Designing a minibinder against a putative Helicobacter ATPase

The target is a putative ATPase from Helicobacter, possibly a single domain of the full protein.

Target sequence: MWDVILEEGFTNATMTQEIFPRFHALNASKIYFYGSTKVGKSACALGIAHAFKHPIYIDGSDARLDFNALKETLIKLHVEGRMDILIAKHCPKDIFLPPLEPIILIGYTPSAPKNFMSKSIWPLRFQEFALLQKKEPNNTLLARFLKEGNLPETLHMSPTQRVRRKQEIYALFLGNQLPIFKALLRFQSLSVTTHHLYIQLKKILKISKDKLYEFMQFLQASQSILCVPPLESNLMSPKKLYFCDFALPYAFSHTHPLPPVFENMVALELRQYFYQLFYEDSWLIGRRATETFCFLPWAFPTNLETRIDHLLKHCTFQITHIYIITINFEGSGVINTRTYHAYSFTTFALEILPTLLAN

Its site includes a helical stretch from N139 to E148, a nearby patch around Y250, L258 and P259, and loops bearing W298 to N303 and I327 to F329. The binder, 77 residues long, faces this surface with its first two helices.

Starting binder: MSEKEMEKLEKFLEWFFNYQEKAFSEAEPEDLDLLVDFFKEILEYALRNIFKVSEELFEEIMKEYFEKAEELKREKQ

Computed backbone of the complex, before any changes:
Amino acid sequence: MWDVILEEGFTNATMTQEIFPRFHALNASKIYFYGSTKVGKSACALGIAHAFKHPIYIDGSDARLDFNALKETLIKLHVEGRMDILIAKHCPKDIFLPPLEPIILIGYTPSAPKNFMSKSIWPLRFQEFALLQKKEPNNTLLARFLKEGNLPETLHMSPTQRVRRKQEIYALFLGNQLPIFKALLRFQSLSVTTHHLYIQLKKILKISKDKLYEFMQFLQASQSILCVPPLESNLMSPKKLYFCDFALPYAFSHTHPLPPVFENMVALELRQYFYQLFYEDSWLIGRRATETFCFLPWAFPTNLETRIDHLLKHCTFQITHIYIITINFEGSGVINTRTYHAYSFTTFALEILPTLLAN
Amino acid sequence: MSEKEMEKLEKFLEWFFNYQEKAFSEAEPEDLDLLVDFFKEILEYALRNIFKVSEELFEEIMKEYFEKAEELKREKQ
Repeated sequence: MWDVILEEGFTNATMTQEIFPRFHALNASKIYFYGSTKVGKSACALGIAHAFKHPIYIDGSDARLDFNALKETLIKLHVEGRMDILIAKHCPKDIFLPPLEPIILIGYTPSAPKNFMSKSIWPLRFQEFALLQKKEPNNTLLARFLKEGNLPETLHMSPTQRVRRKQEIYALFLGNQLPIFKALLRFQSLSVTTHHLYIQLKKILKISKDKLYEFMQFLQASQSILCVPPLESNLMSPKKLYFCDFALPYAFSHTHPLPPVFENMVALELRQYFYQLFYEDSWLIGRRATETFCFLPWAFPTNLETRIDHLLKHCTFQITHIYIITINFEGSGVINTRTYHAYSFTTFALEILPTLLAN
Repeated sequence: MSEKEMEKLEKFLEWFFNYQEKAFSEAEPEDLDLLVDFFKEILEYALRNIFKVSEELFEEIMKEYFEKAEELKREKQ
């Protein structure tokens, strides 16, 4: 009775997921979503499939699945007109795919099958987080985002439930490599090389150099981390280390300094709007067409001019725009003939960034 | 700490407590403990890393912070 089990799969999945549609299946008939654990890949797919009469959802981790029998069942459902969209999550590479359109596949890394359009999925942006809270953006909403993080599943959980659930999520995702991942958290928002990480981590963990390099490659490929290079980089240049879940220190450490978490949050928000990010000292750098944007992801009113003056004196590149991202301070001014704009993160993420990208 | 550095600290504290007061006035009661932790982290960071105040001054300012935070919580309840 696999056809009955598969037909119920979509309904069961939608009962446990918050739907947050990001992509239109009508723009591509074959889509491969990839990204880190629990970032909302399934929610995107379920949101698309909600418009169909006969959606089939397969979770490759379901122990009840018999992949030998699955082929015959999919053929039957297709021939009988009982399937008009297929979603297959974390299934074997050799899974049978019927001659059906649309098909949505879900994985961790950018390894799309032939003829599939790859789409990377990041955790919630602040705008998406705000919409899910159904409240006016305010200082409480920013505090929640920083402390609770950006994973859709852990929204509306109590603090204790959220910590337990995040620990479970990453234990299942990383297995015996979880201790290595936890040890990386102290380097959040710091510029590091993998070699430097190896030297530091071997003091507290039994780890080979090759295993760390392979693990870092996997974390980057799955978008579990974001490594931002300096503007003038080479293979040996240190990269700023950011996590896709910027609030991880609140679940895995009893030391969780706010500035690294805030910078990580800003970097992820910018990554959604800039194809490439770079850093120069404490500044994040985005480029679009002929424009260069400099973002300071943590500032107080009392030291702002010093920070900007240092950038202007020491930069080796043309600067088009200067933005200061703060907790709540807003304003503009001129330093050394250069205009700058300071925005609270709330205003920046909800109003400024979307406007910059409308063109 | 020099007179100029003390002036900068006092200006920062004025900004900080105004920001805290506004945020607490906007908040729902169930979010007040979150805000206490949020503002505590901001203040601790600034005092230790930006202004690098003495331990004695740090303890004095943090005591004032928690007293003000409790007052603001009571006003919301």

Every structure and outcome here is a computer prediction, not a laboratory measurement. Each candidate is compared with the parent sequence, meaning the best design so far, and all mutations are in the binder.

1. Is Y19F+Y45D predicted to help or harm the complex? Result: It helps. On helix 1, F19 packs against the target's N139, I327 and N328 just as tyrosine does, so the hydroxyl seems dispensable. On helix 2, D45 keeps contact with target P259 but gives up tyrosine's packing on W298 and F300. Binder E26 also loses its hydrogen bond to N139. These losses do not explain the gain, and neither mutation can be credited alone. Both enter the parent sequence.

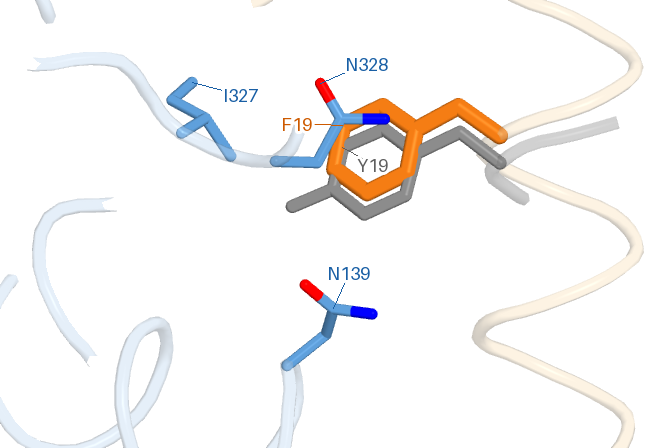
Y19F beside target N139, I327 and N328, with the old side chain gray, the new one orange and target residues blue. Dashes in these pictures mark polar contacts in a single prediction; a bond that most other predictions lack is treated as absent in the text.

2. What is the modelled effect of F38L+A46G on binding? Result: Improvement. In helix 2, L38 still rests on target A143 and L258, though it lacks phenylalanine's reach to L146 and I327. Neighboring helix position 46, now glycine, only grazes target F300. Binder A23 leaves N139, but new hydrogen bonds join binder W15 to target N328 and binder D45 to target W298. Perhaps the smaller side chains let the helices settle differently. Both mutations are carried forward.

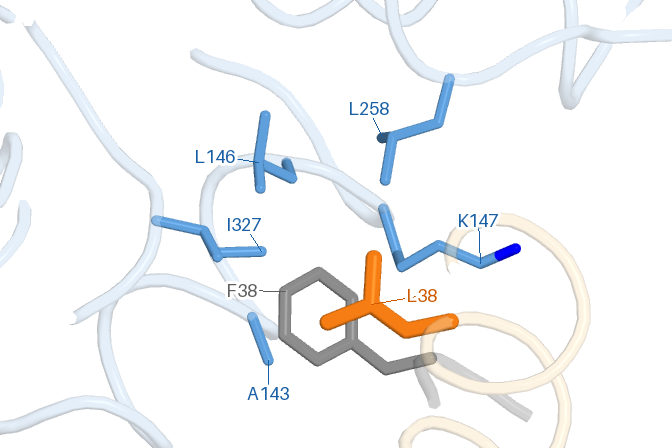
F38L among target A143, L146, K147, L258 and I327.

3. How is F19L+E41D expected to bind relative to the parent sequence? Result: Likely much worse. L19 reaches only N328, losing N139 and I327, and binder W15 comes away from N328. In helix 2, the shorter D41 keeps the salt bridge to target K147 but loses the hydrogen bond to Y250. Binder I42 leaves L258, and a new salt bridge from binder D37 to K147 does not compensate. Either shortening could be responsible, and the parent sequence stands.

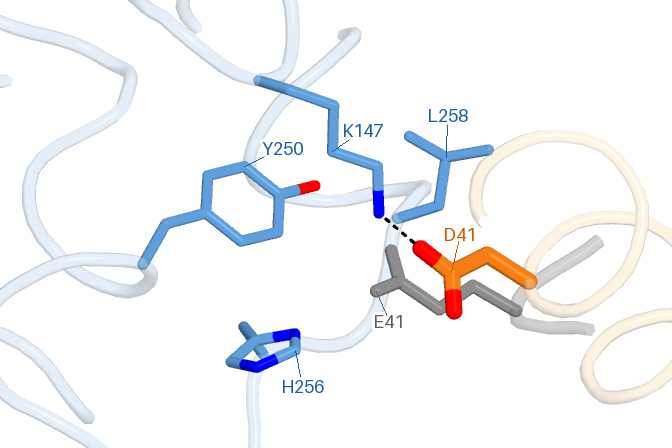
E41D with target K147, Y250, H256 and L258.

4. Is F19Q helpful or harmful to the modelled complex? Result: Very harmful, so it is dropped. Where phenylalanine lies against target N139, I327 and N328, glutamine merely brushes N328. Binder W15 again loses N328, and binder L38 loses L258. This single mutation suggests that a broad aromatic ring at position 19 supports the surrounding interface in a way a flexible polar chain cannot.

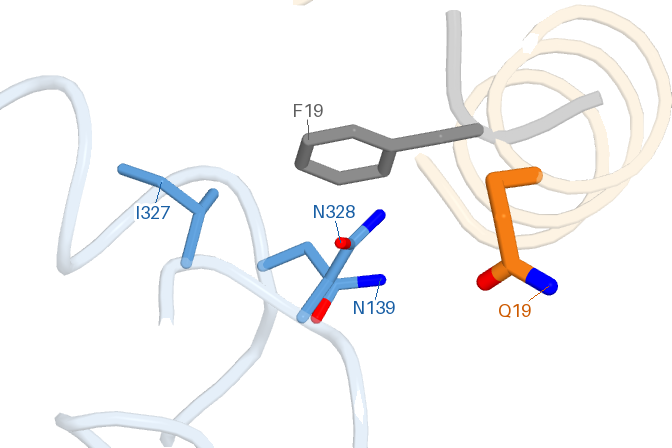
F19Q beside target N139, I327 and N328.

5. Briefly, what does F19L+L34F do to predicted binding? Result: A steep decline. The binder can no longer be placed reliably, so its new contacts are unknown. In the parent sequence, which stays, L34 on helix 2 lies against target A143, R144 and K147. Phenylalanine might crowd that spot, but the loss of the ring at position 19 could be enough by itself.

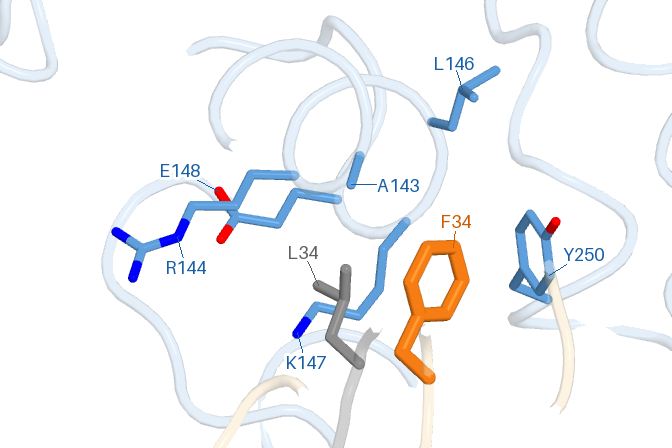
L34F near target A143, R144, L146, K147, E148 and Y250.

6. What binding is expected of A27R+L38Y, compared with the parent sequence? Result: Likely far weaker, with no trustworthy binding arrangement, and neither mutation is kept. A27 sits in the loop between the helices, just touching target T140, while L38 packs on A143 and L258. Since phenylalanine fits at 38 in the starting binder, tyrosine's hydroxyl in a greasy patch is a likelier problem than its ring. Arginine at 27, near the target's positive residues, is another suspect.

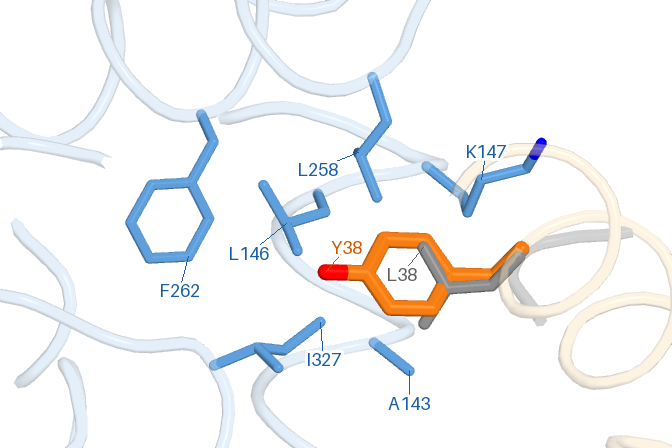
L38Y laid onto the earlier design's pose, with target A143, L146, K147, L258, F262 and I327.

7. Does D31E+L35P help or harm predicted binding? Result: It harms it greatly, leaving the binder's position uncertain, and the pair is discarded. In the parent sequence, D31 on helix 2 packs on target T140 and forms a salt bridge with R144, while L35 has only marginal contact with A143. Glutamate preserves the charge, whereas proline lacks a backbone amide hydrogen and may distort the helix.

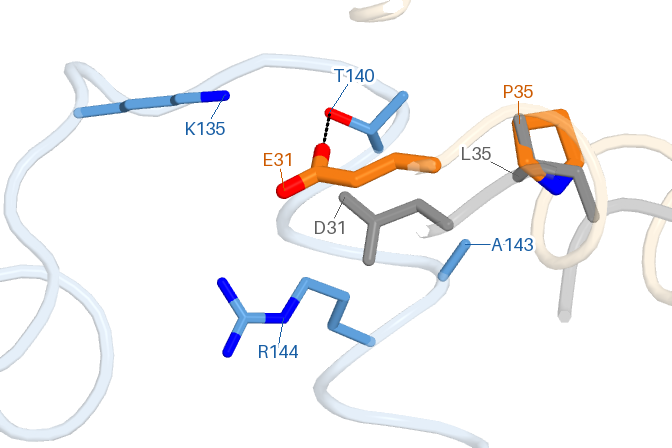
D31E+L35P near target K135, T140, A143 and R144.

8. What is the computed consequence of E26R? Result: Decline. E26, on helix 1, lightly touches target N138, N139 and T140. Arginine finds no lasting partner, and binder E41 loses its packing on Y250. Positive charge may be unwelcome near target K135 and R144, although the contacts show no direct repulsion. E26 stays.

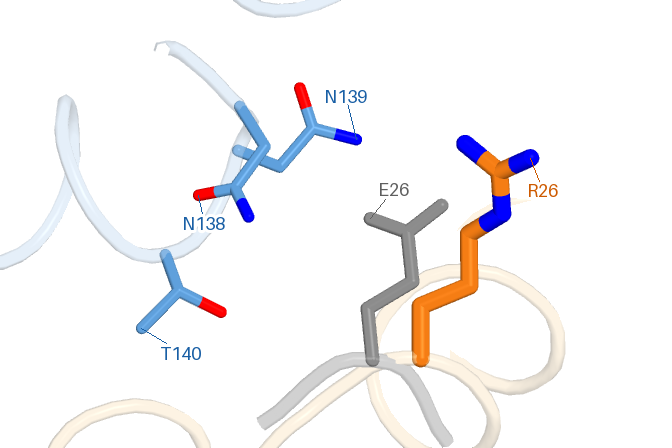
E26R beside target N138, N139 and T140.

9. How should L34K+F51L bind relative to the parent sequence? Result: Likely much worse, and the prediction settles on no dependable arrangement. Lysine replaces a leucine that packs on target A143, R144 and K147, plausibly setting positive charge against positive charge. F51, farther along helix 2, only skims target T302, but its replacement could affect the binder's own fold. The effects cannot be separated, and neither mutation is kept.

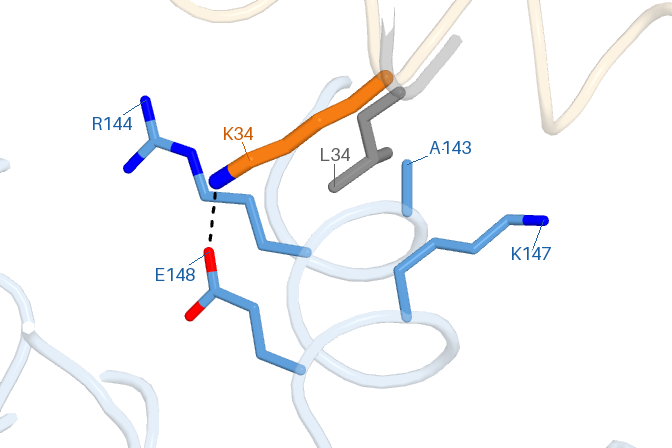
L34K with target A143, R144, K147 and E148.

10. Is E41R predicted to be helpful or harmful? Result: Harmful. Arginine keeps contact with target L258 and gains packing and a hydrogen bond at H256, but forfeits the K147 salt bridge and the Y250 hydrogen bond. Binder D37 pairs with K147 and binder A23 returns to N139, without making up the difference. Glutamate, which seems to have both the charge and the reach for this spot, is retained.

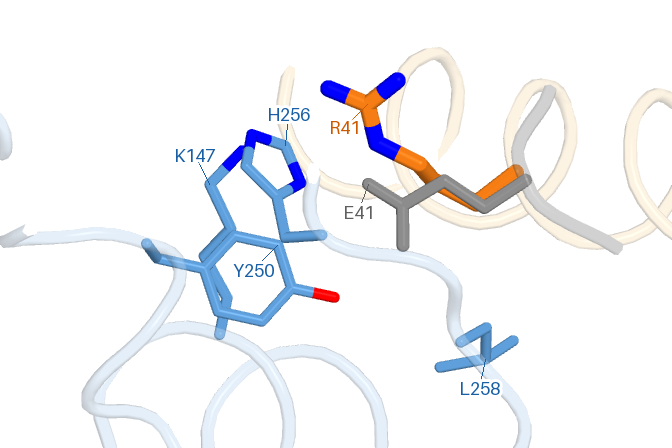
E41R with target K147, Y250, H256 and L258.

11. Briefly, what change in modelled binding follows from D31E alone? Result: Essentially none. E31 keeps target T140 and R144 and adds a salt bridge to K135. Hydrogen bonds also form from binder E26 to N139 and from the backbone of binder A23 to T140. Extra contacts evidently need not improve a design, and D31 stays. This outcome also points to proline as the likely trouble in candidate 7.

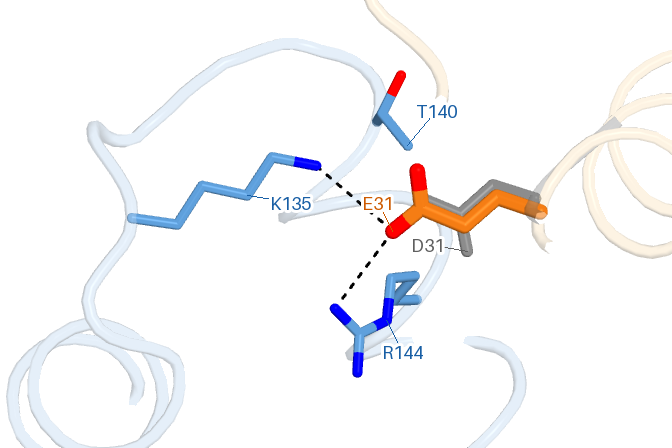
D31E with target K135, T140 and R144.

12. What binding is expected of A27R+D45E against the parent sequence? Result: Likely far poorer, with no reliable placement on the target. D45 packs on target P259 and hydrogen-bonds to W298, a geometry that the longer glutamate might upset. However, A27R, beside target T140, is shared with candidate 6 and could account for both declines. The parent sequence is unchanged.

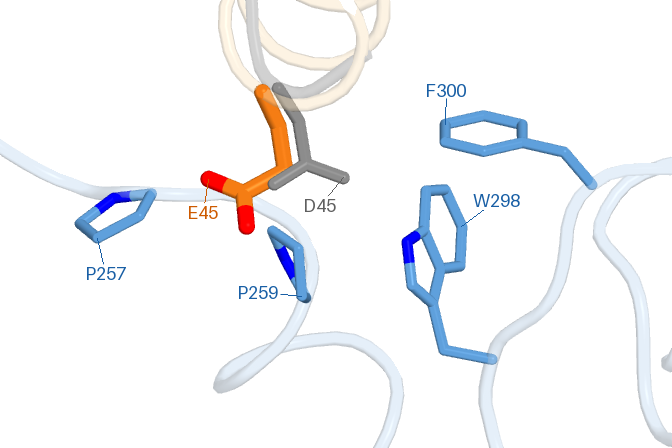
D45E laid onto the earlier design's pose, with target P257, P259, W298 and F300.

13. Does L38A help or harm the predicted complex? Result: It does severe harm and is rejected. Leucine spans target A143 and L258, and with alanine the binder has no well-defined position. Both leucine and phenylalanine serve here, so a methyl group is probably too small to fill this hydrophobic patch.

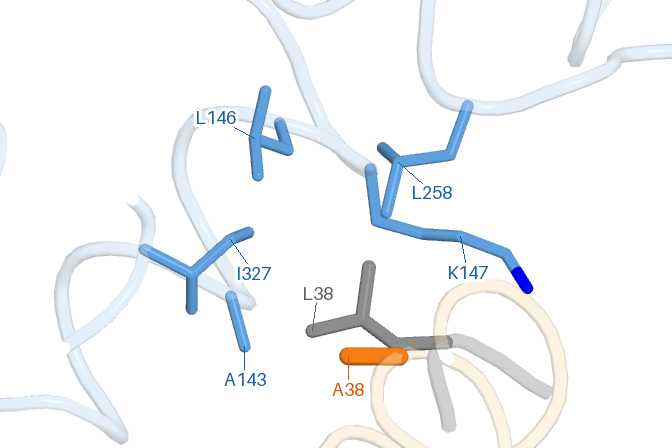
L38A among target A143, L146, K147, L258 and I327.

14. What does I50D do to predicted binding? Result: Improvement. On helix 2, isoleucine packs only on target F300. Aspartate keeps that contact and adds packing and a hydrogen bond with N303. The likely benefit is a carboxylate paired with a polar partner at the edge of the site. D50 is carried forward.

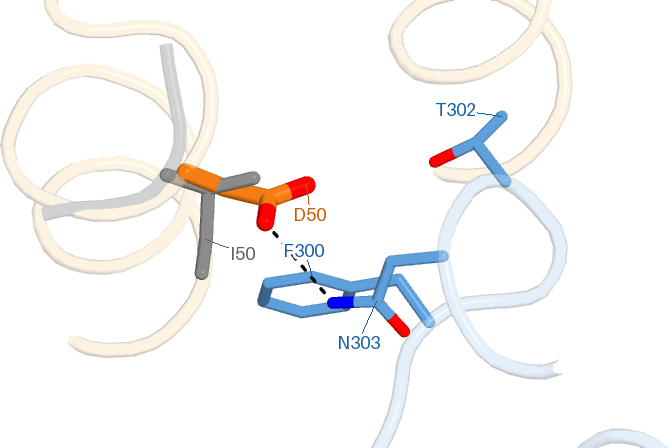
I50D beside target F300, T302 and N303.

The best design overall is candidate 14, carrying Y19F+F38L+Y45D+A46G+I50D. Its interface is modelled with confidence, and it is predicted to bind far better than the starting binder.

Final binder: MSEKEMEKLEKFLEWFFNFQEKAFSEAEPEDLDLLVDLFKEILEDGLRNDFKVSEELFEEIMKEYFEKAEELKREKQ

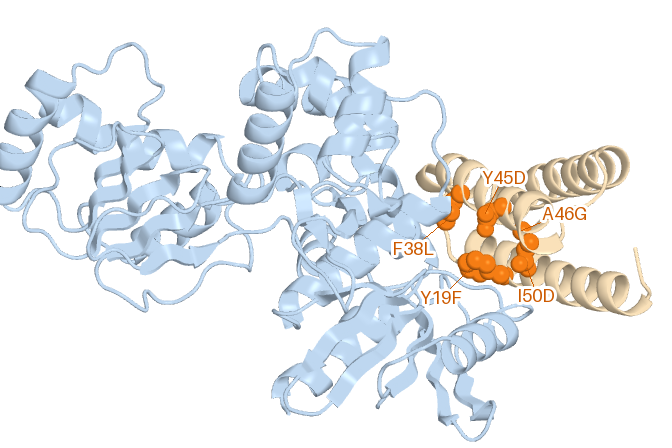
The whole final complex, with the target pale blue, the binder pale orange and side chains that differ from the start shown as orange spheres.

What, then, does this target want? The predictions favor an aromatic ring at binder position 19, against target N139, I327 and N328, and a substantial hydrophobic side chain such as leucine at 38, against A143 and L258. Binder F12, W15, L34 and I42 complete the packing, though none is varied alone.

Around this core, the predictions favor acidic binder residues: aspartate or glutamate at 31 for target R144, glutamate at 41 for K147 and Y250, and aspartate at 50 for N303. E26 near N139 and D45 near W298 fit the same pattern. They disfavor glutamine at 19, alanine at 38, arginine at 26 or 41, and probably proline within helix 2. Leucine at 19 and arginine at 27 also look risky, though each appears only alongside other mutations.